Student: The target is a nitrilase-related carbon-nitrogen hydrolase from Neisseriaceae: MDKIRVAAVQMVSGVSPETNVAAMKRLVARAAEQGADWVLLPEYWVLMGANDTGKLALAEPLGGGRFQTALSETAKECGVVLFGGTVPLQSPEAGKVMNTLLVYGCDGVRTGLYHKMHLFGFSGLGERYAEADTIRAGREVPHLSAEGMPVAAGICYDVRFPEFFRRQLPFDVLMLPGGGGGGGGGGGGGGGG

The starting minibinder is: GVTVVKDDDDDRIVILAIRDDAADDDDVTVEDEDGVFDDDDARVVTIYDENGELWFQIAVLRR

A model of the two together, with the target as the first chain:
């Protein structure tokens, strides 16, 4: 009986986008070597440890740029459906980027897109963190598919919002990349599930 | 390293965790939970990092 093999890739990303892209390619190839049909990358796999200025400088226009090219080529070369974690895309709002999940089919064609809607924030004891300072919230609930199967998706903090996923019904599989722990930069910005 | 996280005979999906080639690290924590929604017709696998933070969640709905 043939099962769909789904691989979740744990990456220890650093501040070098080139090194992170190379690691992504190597790890997706390893997943494919293990027979993965679908591969899931983490949230912010290109940016872990990057500051706000780094996110802006790395933001790509939709449809072009080295990260989107690398995801497309990797999906095609490895013959997998690639749930590309998230990459920064250009935002219509100055000073912000979109935190975007991109999905590529095994032919390298982009089949899905979701801009993170539920942004993490914390305020207390004289401390404050707000993802919304640098990320513009998406406005559309995703409706994705992989190889004809309906797939629900969310990104990290979206997990706290069950109605968000109920609006994606019907689906057979839910895929949710989160922020990785133990990252190379020691950064705290991507934390919280 | 490669870890098979979930491979139940009753499910159509096998879940793997893939990490860099450091061969001796098995710090993936997996919880197998029921109910993404108010019913019991889903299987939920949550993968956490070594600090207990969410890495991934994958849920498979049953028919």
């Amino acid at each position: 009986m043939d099962k769909i093999r789904v691989a979740a890739v744990q990456m220890v990303s650093g501040v070098s986008p080139e090194t992170n892209v190379a690691a992504m390619k190597r790890l997706v190839a390893r997943a494919a070597e293990q027979g993965a049909d679908w591969v899931l990358l983490p949230e912010y796999w290109v940016l872990m440890g990057a500051n706000d200025t780094g996110k802006l400088a790395l933001a790509e226009p939709l449809g072009g740029g080295r990260f989107q090219t690398a995801l497309s080529e990797t999906a095609k070369e490895c013959g997998v459906v690639l749930f590309g974690g998230t990459v920064p895309l250009q935002s219509p709002e100055a000073g912000k980027v979109m935190n975007t999940l991109l999905v590529y089919g095994c032919d390298g064609v982009r089949t899905g897109l979701y801009h993170k809607m539920h942004l993490f924030g914390f305020s207390g004891l004289g401390e404050r963190y707000a993802e919304a300072d640098t990320i513009r919230a998406g406005r559309e609930v995703p409706h994705l598919s992989a190889e004809g199967m309906p797939v629900a998706a969310g990104i990290c903090y979206d997990v706290r919002f069950p109605e968000f996923f109920r609006r994606q019904l019907p689906f057979d599989v839910l895929m949710l990349p989160g922020g990785g722990g133990g990252g190379g930069g020691g950064g705290g910005g991507g934390g919280g599930g | 390293g490669v870890t098979v996280v979930k491979d139940d005979d009753d499910d159509r999906i096998v879940i793997l965790a893939i990490r860099d080639d450091a061969a001796d690290d098995d710090d993936v924590t997996v919880e197998d939970e029921d109910g993404v929604f108010d019913d019991d017709d889903a299987r939920v696998v949550t993968i956490y990092d070594e600090n207990g933070e969410l890495w991934f969640q994958i849920a498979v709905l049953r028919r």

Where do they meet?

Tutor: The binder's second strand pairs with the target backbone from Ile4 to Gln10, and its fifth strand with the stretch from Asp172 to Gly178. The target helix bearing Arg30 and Ala31 flanks the site. All structures and binding effects here are computed, not measured.

Student: What does I18M do? Binder Ile18, in the second strand, rests against target Val9, Arg30 and Ala31.

Tutor: Predicted affinity is about the same, so the starting design remains the parent. Met18 keeps those contacts and reaches target Leu27, suggesting that a flexible hydrophobic chain also fits.

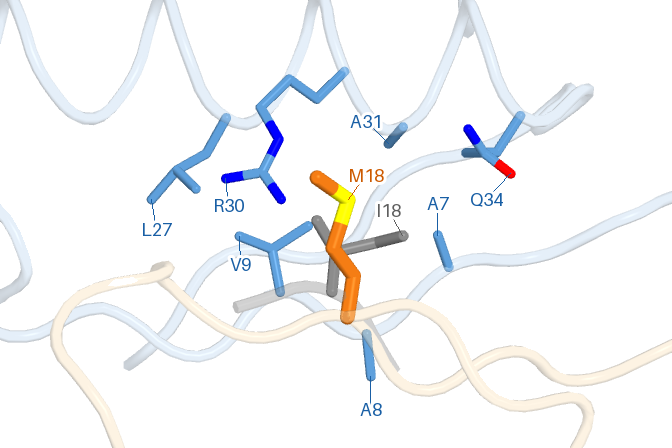
I18M near target Val9, Leu27, Arg30 and Ala31, with the old side chain gray, the new one orange and target residues blue. Throughout, dashed lines are the polar contacts of just the one model drawn; the description keeps to bonds found in a majority of the models.

Student: And V14I/F56L/R63M? Val14 touches target Lys3 and Arg5, Phe56 sits among target Ala8, Val9, Leu40, Leu41, Pro42 and Pro177, and Arg63 forms a salt bridge with target Asp172.

Tutor: Computed binding goes down. Ile14 keeps its contacts, but the smaller Leu56 loses target Leu41, and uncharged Met63 loses the salt bridge. Either loss could contribute.

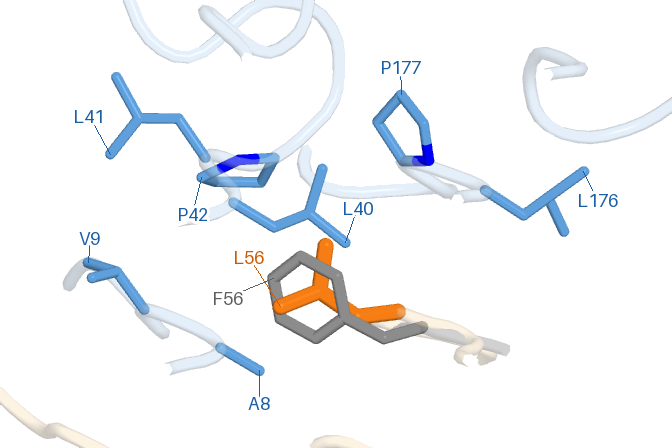
F56L with target Ala8, Leu40, Leu41 and Pro42.

Student: What about V2T/I58E/R63K? Val2 lies against target Arg30 and Gln34, Ile58 against target Met175, and Arg63 pairs with target Asp172.

Tutor: This variant is far less likely to bind, by the model, and cannot be placed reliably. Putting a charge against Met175 is a plausible cost, though no mutation is isolated.

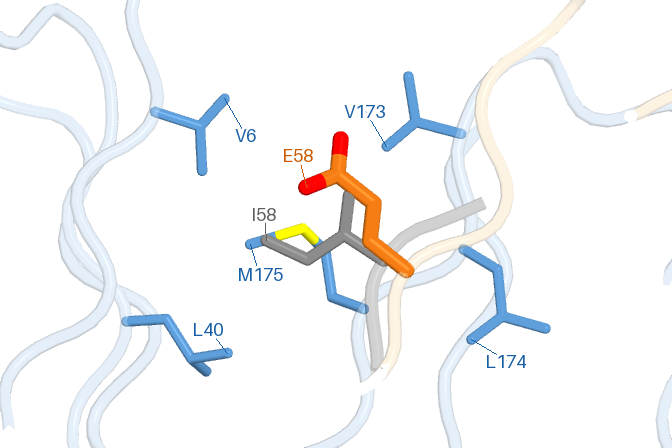
I58E with target Leu40 and Met175.

Student: In the third strand, Phe37 contacts target Phe165, Arg166 and Phe171. How does F37W fare?

Tutor: The modelled interaction hardly changes. The larger ring also reaches target Leu169 and Leu174, apparently without benefit.

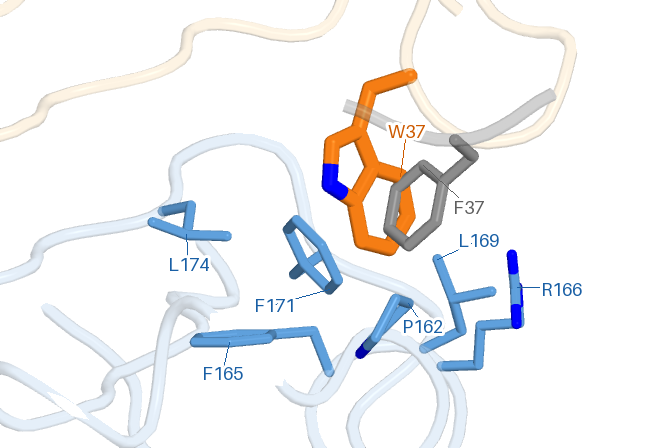
F37W with target Phe165, Arg166, Leu169 and Phe171.

Student: And I13V, where Ile13 touches target Val6 and Val173?

Tutor: Computed binding holds steady. The shorter Val13 keeps only Val6, so the Val173 contact seems dispensable.

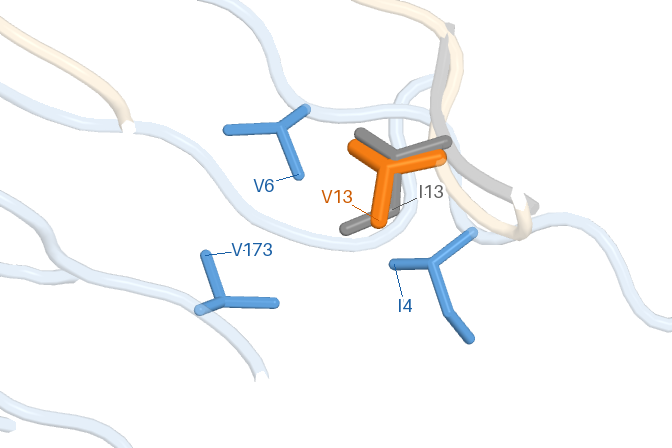
I13V with target Val6 and Val173.

Student: What happens with D20E/F37V? Loop residue Asp20 has a salt bridge to target Arg26, and Phe37 has its patch around target Phe171.

Tutor: Predicted affinity increases, and this becomes the parent. Glu20 keeps the bridge, hydrogen-bonds to the backbone of target Gln10 and Val12, and touches Val12 and Leu27. Val37 only grazes Phe171. Glutamate's longer reach may be responsible, but the mutations are not separated.

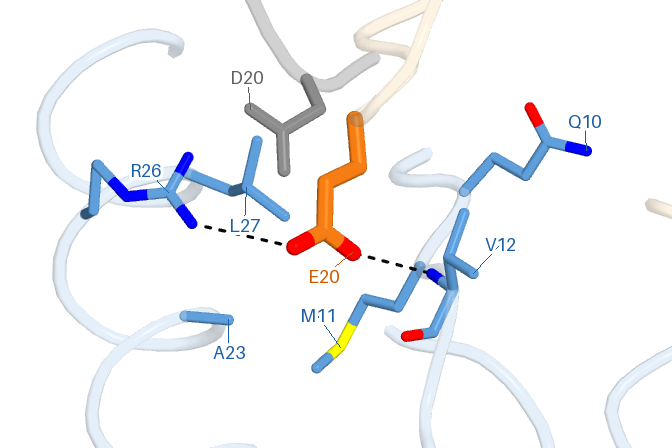
D20E with target Gln10, Val12, Arg26 and Leu27.

Student: How about A17D/I18V/F56N? Ala17 brushes target Ala8, Ile18 now contacts target Val9, Leu27 and Ala31, and Phe56 meets target Ala8, Leu40, Leu176 and Pro177.

Tutor: The modelled interaction gets much weaker, leaving no dependable structure. Polar groups at 17 and 56 probably suit these nonpolar surroundings poorly, and valine also removes bulk at 18.

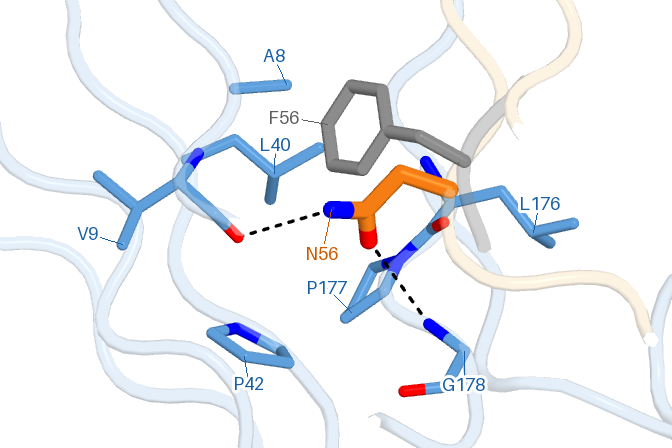
F56N with target Ala8, Leu40, Leu176 and Pro177.

Student: Loop residue Glu53 skims target Gly187 to Gly189. What does E53N do?

Tutor: Predicted affinity stays level. Asn53 has no lasting contact, and there was probably little to lose.

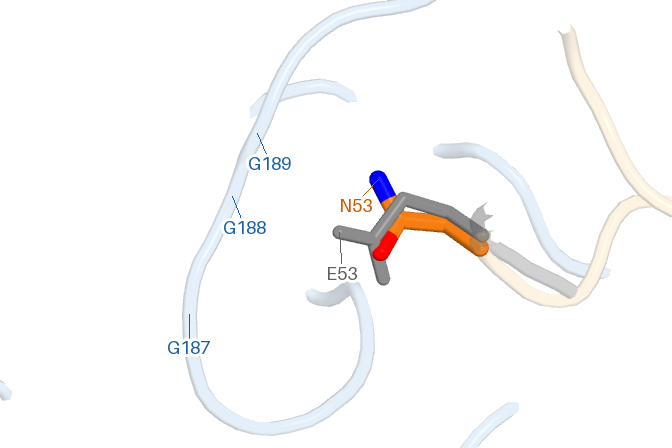
E53N with target Gly187, Gly188 and Gly189.

Student: And I18L/A23I? Ile18 sits between the target's strand and helix, while loop residue Ala23 has no regular partner.

Tutor: Computed binding drops sharply. Leu18 touches target Arg30 and Ala31 but loses Val9 and Leu27, and Ile23 just brushes Arg30. Leucine's different branching may fit poorly, although Ile23 could share the blame.

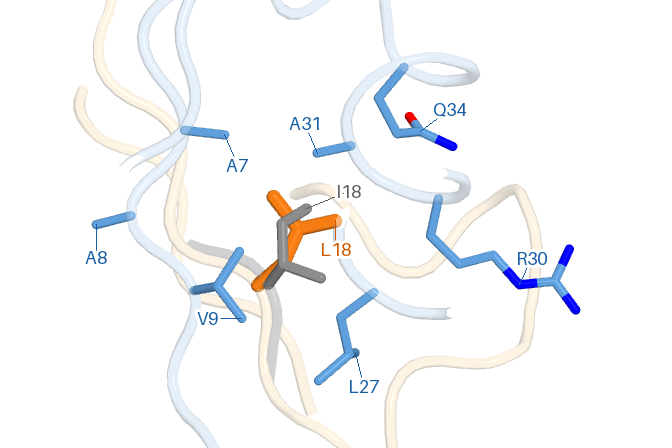
I18L with target Val9, Leu27, Arg30 and Ala31.

Student: What about I18S alone, replacing that same isoleucine beside target Val9, Leu27 and Ala31?

Tutor: By the model, it is much less likely to bind. The binder shifts, and Ser18 hydrogen-bonds to the backbone of target Asp2 and Ile4. A small polar residue presumably cannot hold the strand in its original register.

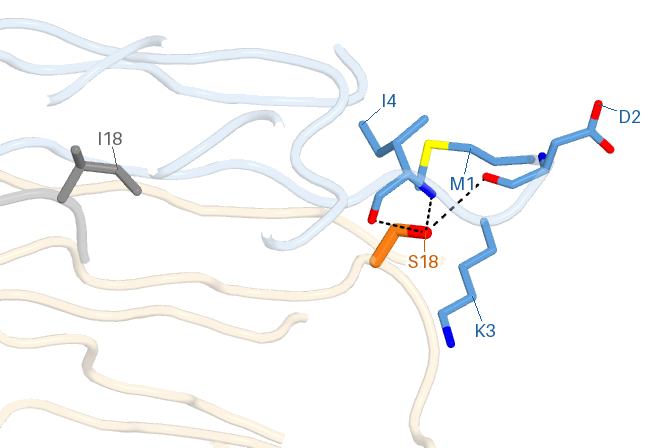
I18S with target Asp2 and Ile4, the old binder laid onto the new pose.

Student: Consider V14D/L16F. Val14 lies by target Lys3 and Arg5, and Leu16 touches target Ala7.

Tutor: Predicted affinity decreases. Yet Asp14 makes salt bridges with Lys3 and Arg5, and Phe16 adds target Arg5, Val6, Gln34 and Ala36. Meanwhile, binder Asp7 loses Lys3 and binder Val2 loses Arg30, so the new contacts may come at the expense of old ones.

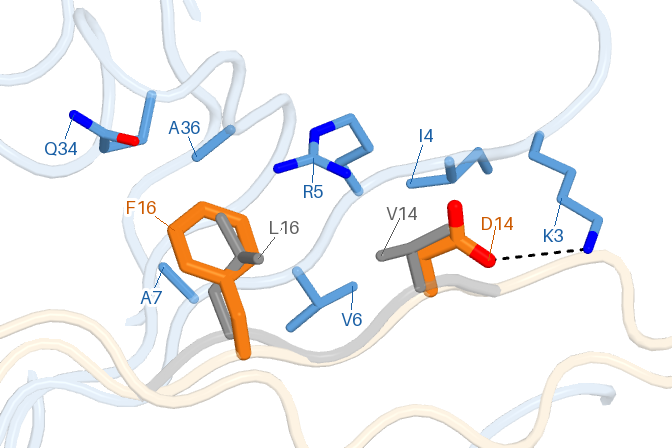
V14D/L16F with target Lys3, Arg5, Ala7 and Gln34.

Student: And A17N/A59M? Ala17 is just within reach of target Ala8, and Ala59 pairs its backbone with target Leu174.

Tutor: The modelled interaction weakens greatly, and the binder moves. Met59 keeps its backbone bond, while Asn17 hydrogen-bonds to target Arg5. Perhaps asparagine is unwelcome beside Ala8, but methionine's part is unknown.

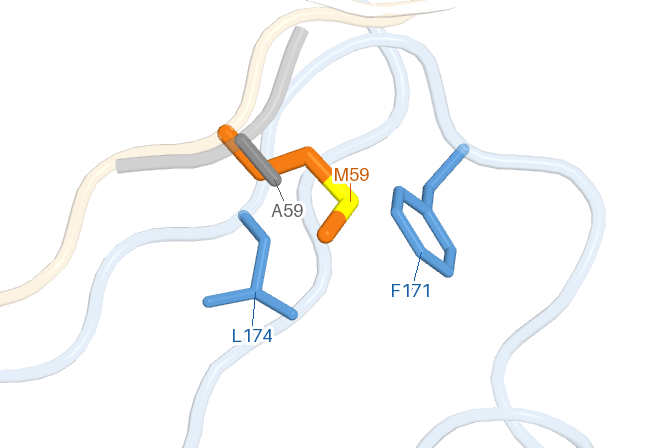
A59M with target Phe171 and Leu174.

Student: What does I13V/A23I/Q57L give? Ile13 contacts target Val6 and Val173, Ala23 is free, and Gln57 bonds to target Leu176 through its backbone.

Tutor: Computed binding goes up, making this the parent. Val13 keeps Val6, Ile23 settles against target Gln10, Met11 and Val12, and Leu57 adds side-chain contact with Leu176. Since I13V alone was neutral, the added hydrophobic contacts are the likelier cause. This also points toward Leu18 as the problem in I18L/A23I.

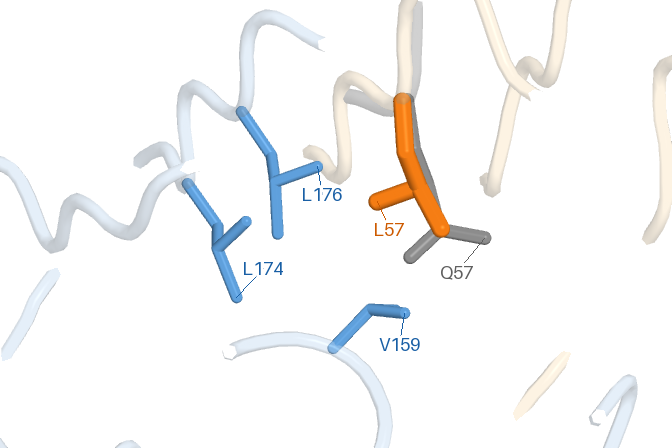
Q57L with target Val159, Leu174 and Leu176.

Student: How does I18M/I58M/R63Y fare? Ile18 touches target Val9, Arg30 and Ala31, Ile58 touches target Leu40 and Met175, and Arg63 bonds to target Phe171 and Asp172.

Tutor: Predicted affinity falls steeply, with no trustworthy placement. Met18 was tolerated in the starting design, so suspicion falls on losing the branched residue at 58 or the charge at 63.

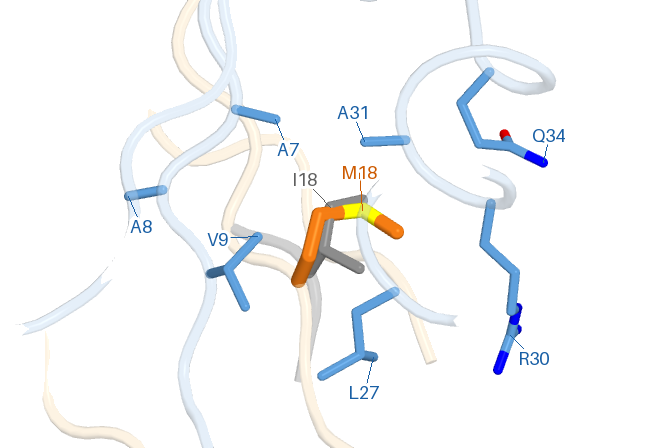
I18M with target Val9, Arg30 and Ala31.

Student: And D9Y/R12T/L61A? Asp9 grazes target Lys3, Arg12 has a salt bridge with target Asp172, and Leu61 rests on target Phe171 and Asp172.

Tutor: This one is less likely to bind, by the model. Tyr9 remains peripheral, Thr12 loses the bridge, and Ala61 no longer reaches Phe171. The backbone bonds at 12 and 61 survive, which suggests that the lost side-chain contacts matter.

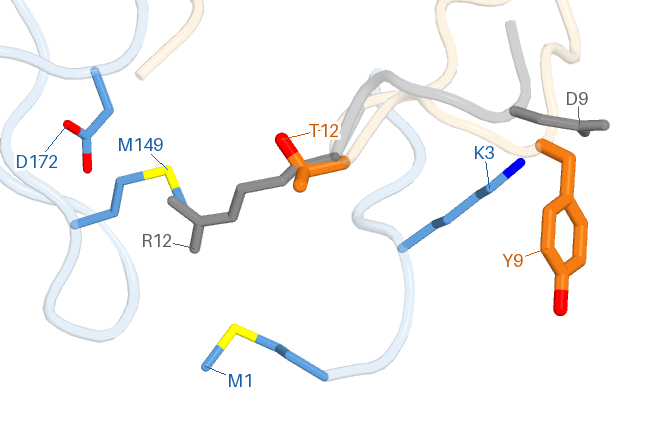
R12T and D9Y with target Lys3 and Asp172.

Student: In the fourth strand, Ile47 lightly touches target Ala8 and Gln10. What about I47V?

Tutor: The modelled interaction gets stronger, and the variant becomes the parent. Val47 only brushes Gln10, so its own contacts don't explain this. Binder Ile18 gains target Ala7 and Leu27, and binder Leu54 gains Gly178, so the trim may let other residues settle.

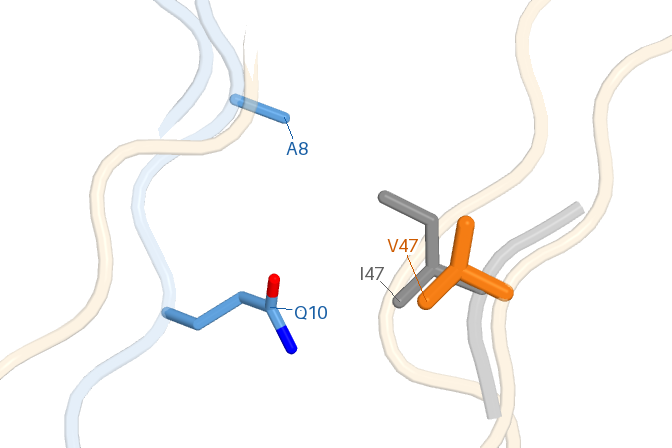
I47V with target Ala8 and Gln10.

Student: What of L16F/W55L? Leu16 touches target Ala7, and Trp55 spreads over target Gln10, Met11, Gly180 and Gly181.

Tutor: Computed binding goes down a long way. Leu55 retains only its backbone bond to target Gly178. Phe16 again reaches target Gln34 and Ala36, while binder Ile18 loses Ala7 and Val9. Losing the broad indole ring and crowding at 16 could both contribute.

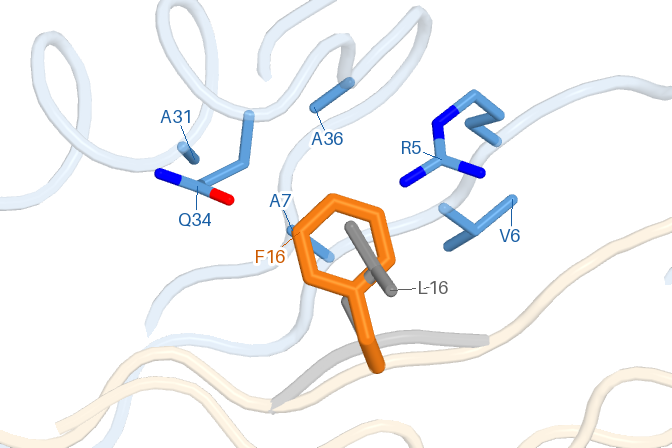
L16F with target Arg5, Ala7, Gln34 and Ala36.

Student: And A59I, where Ala59 has only its backbone bond to target Leu174?

Tutor: Predicted affinity is essentially unchanged, so the parent stays. Ile59 adds side-chain contact with Leu174, but the backbone pairing seems sufficient.

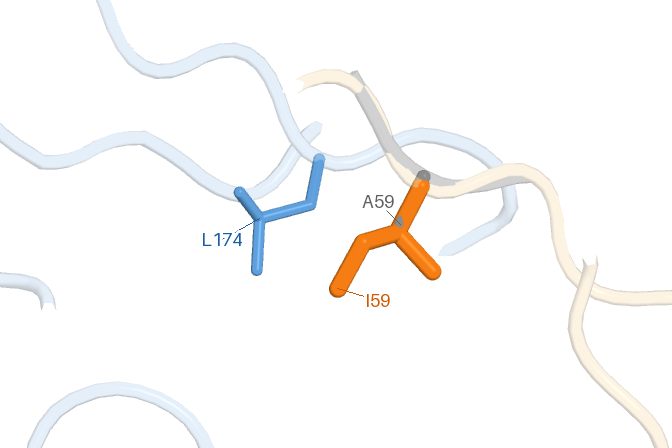
A59I with target Leu174.

Student: Which design is best overall?

Tutor: The one carrying I13V/D20E/A23I/F37V/I47V/Q57L. It has a confidently modelled interface and far higher predicted affinity than the start.

Its sequence is: GVTVVKDDDDDRVVILAIREDAIDDDDVTVEDEDGVVDDDDARVVTVYDENGELWFLIAVLRR

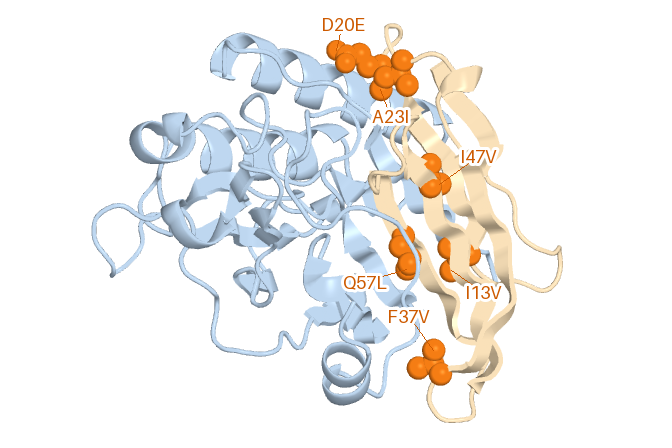
The final complex, with the target pale blue, the binder pale orange and side chains that differ from the start as orange spheres.

Student: So what does this target want from a binder?

Tutor: The predictions favor two strands paired with the target's backbone and supported by well-fitted hydrophobic side chains. The clearest case is binder position 18, against target Val9, Leu27 and Ala31, where isoleucine fits and methionine is tolerated alone. Valine is preferred to isoleucine at 47.

Combined mutations give less certain support for Glu20 near target Gln10 and Val12, Ile23 by Met11, and Leu57 on Leu176. They also favor keeping the binder's aromatic Trp55 and Phe56, hydrophobic Ile58 and Leu61, and Arg12 and Arg63 beside target Asp172. Binder positions 13, 37, 53 and 59 allow some variation.

The predictions argue against serine at 18, and probably against leucine there, phenylalanine at 16, and polar residues at 17, 56 and 58. Extra contacts alone do not guarantee better computed binding.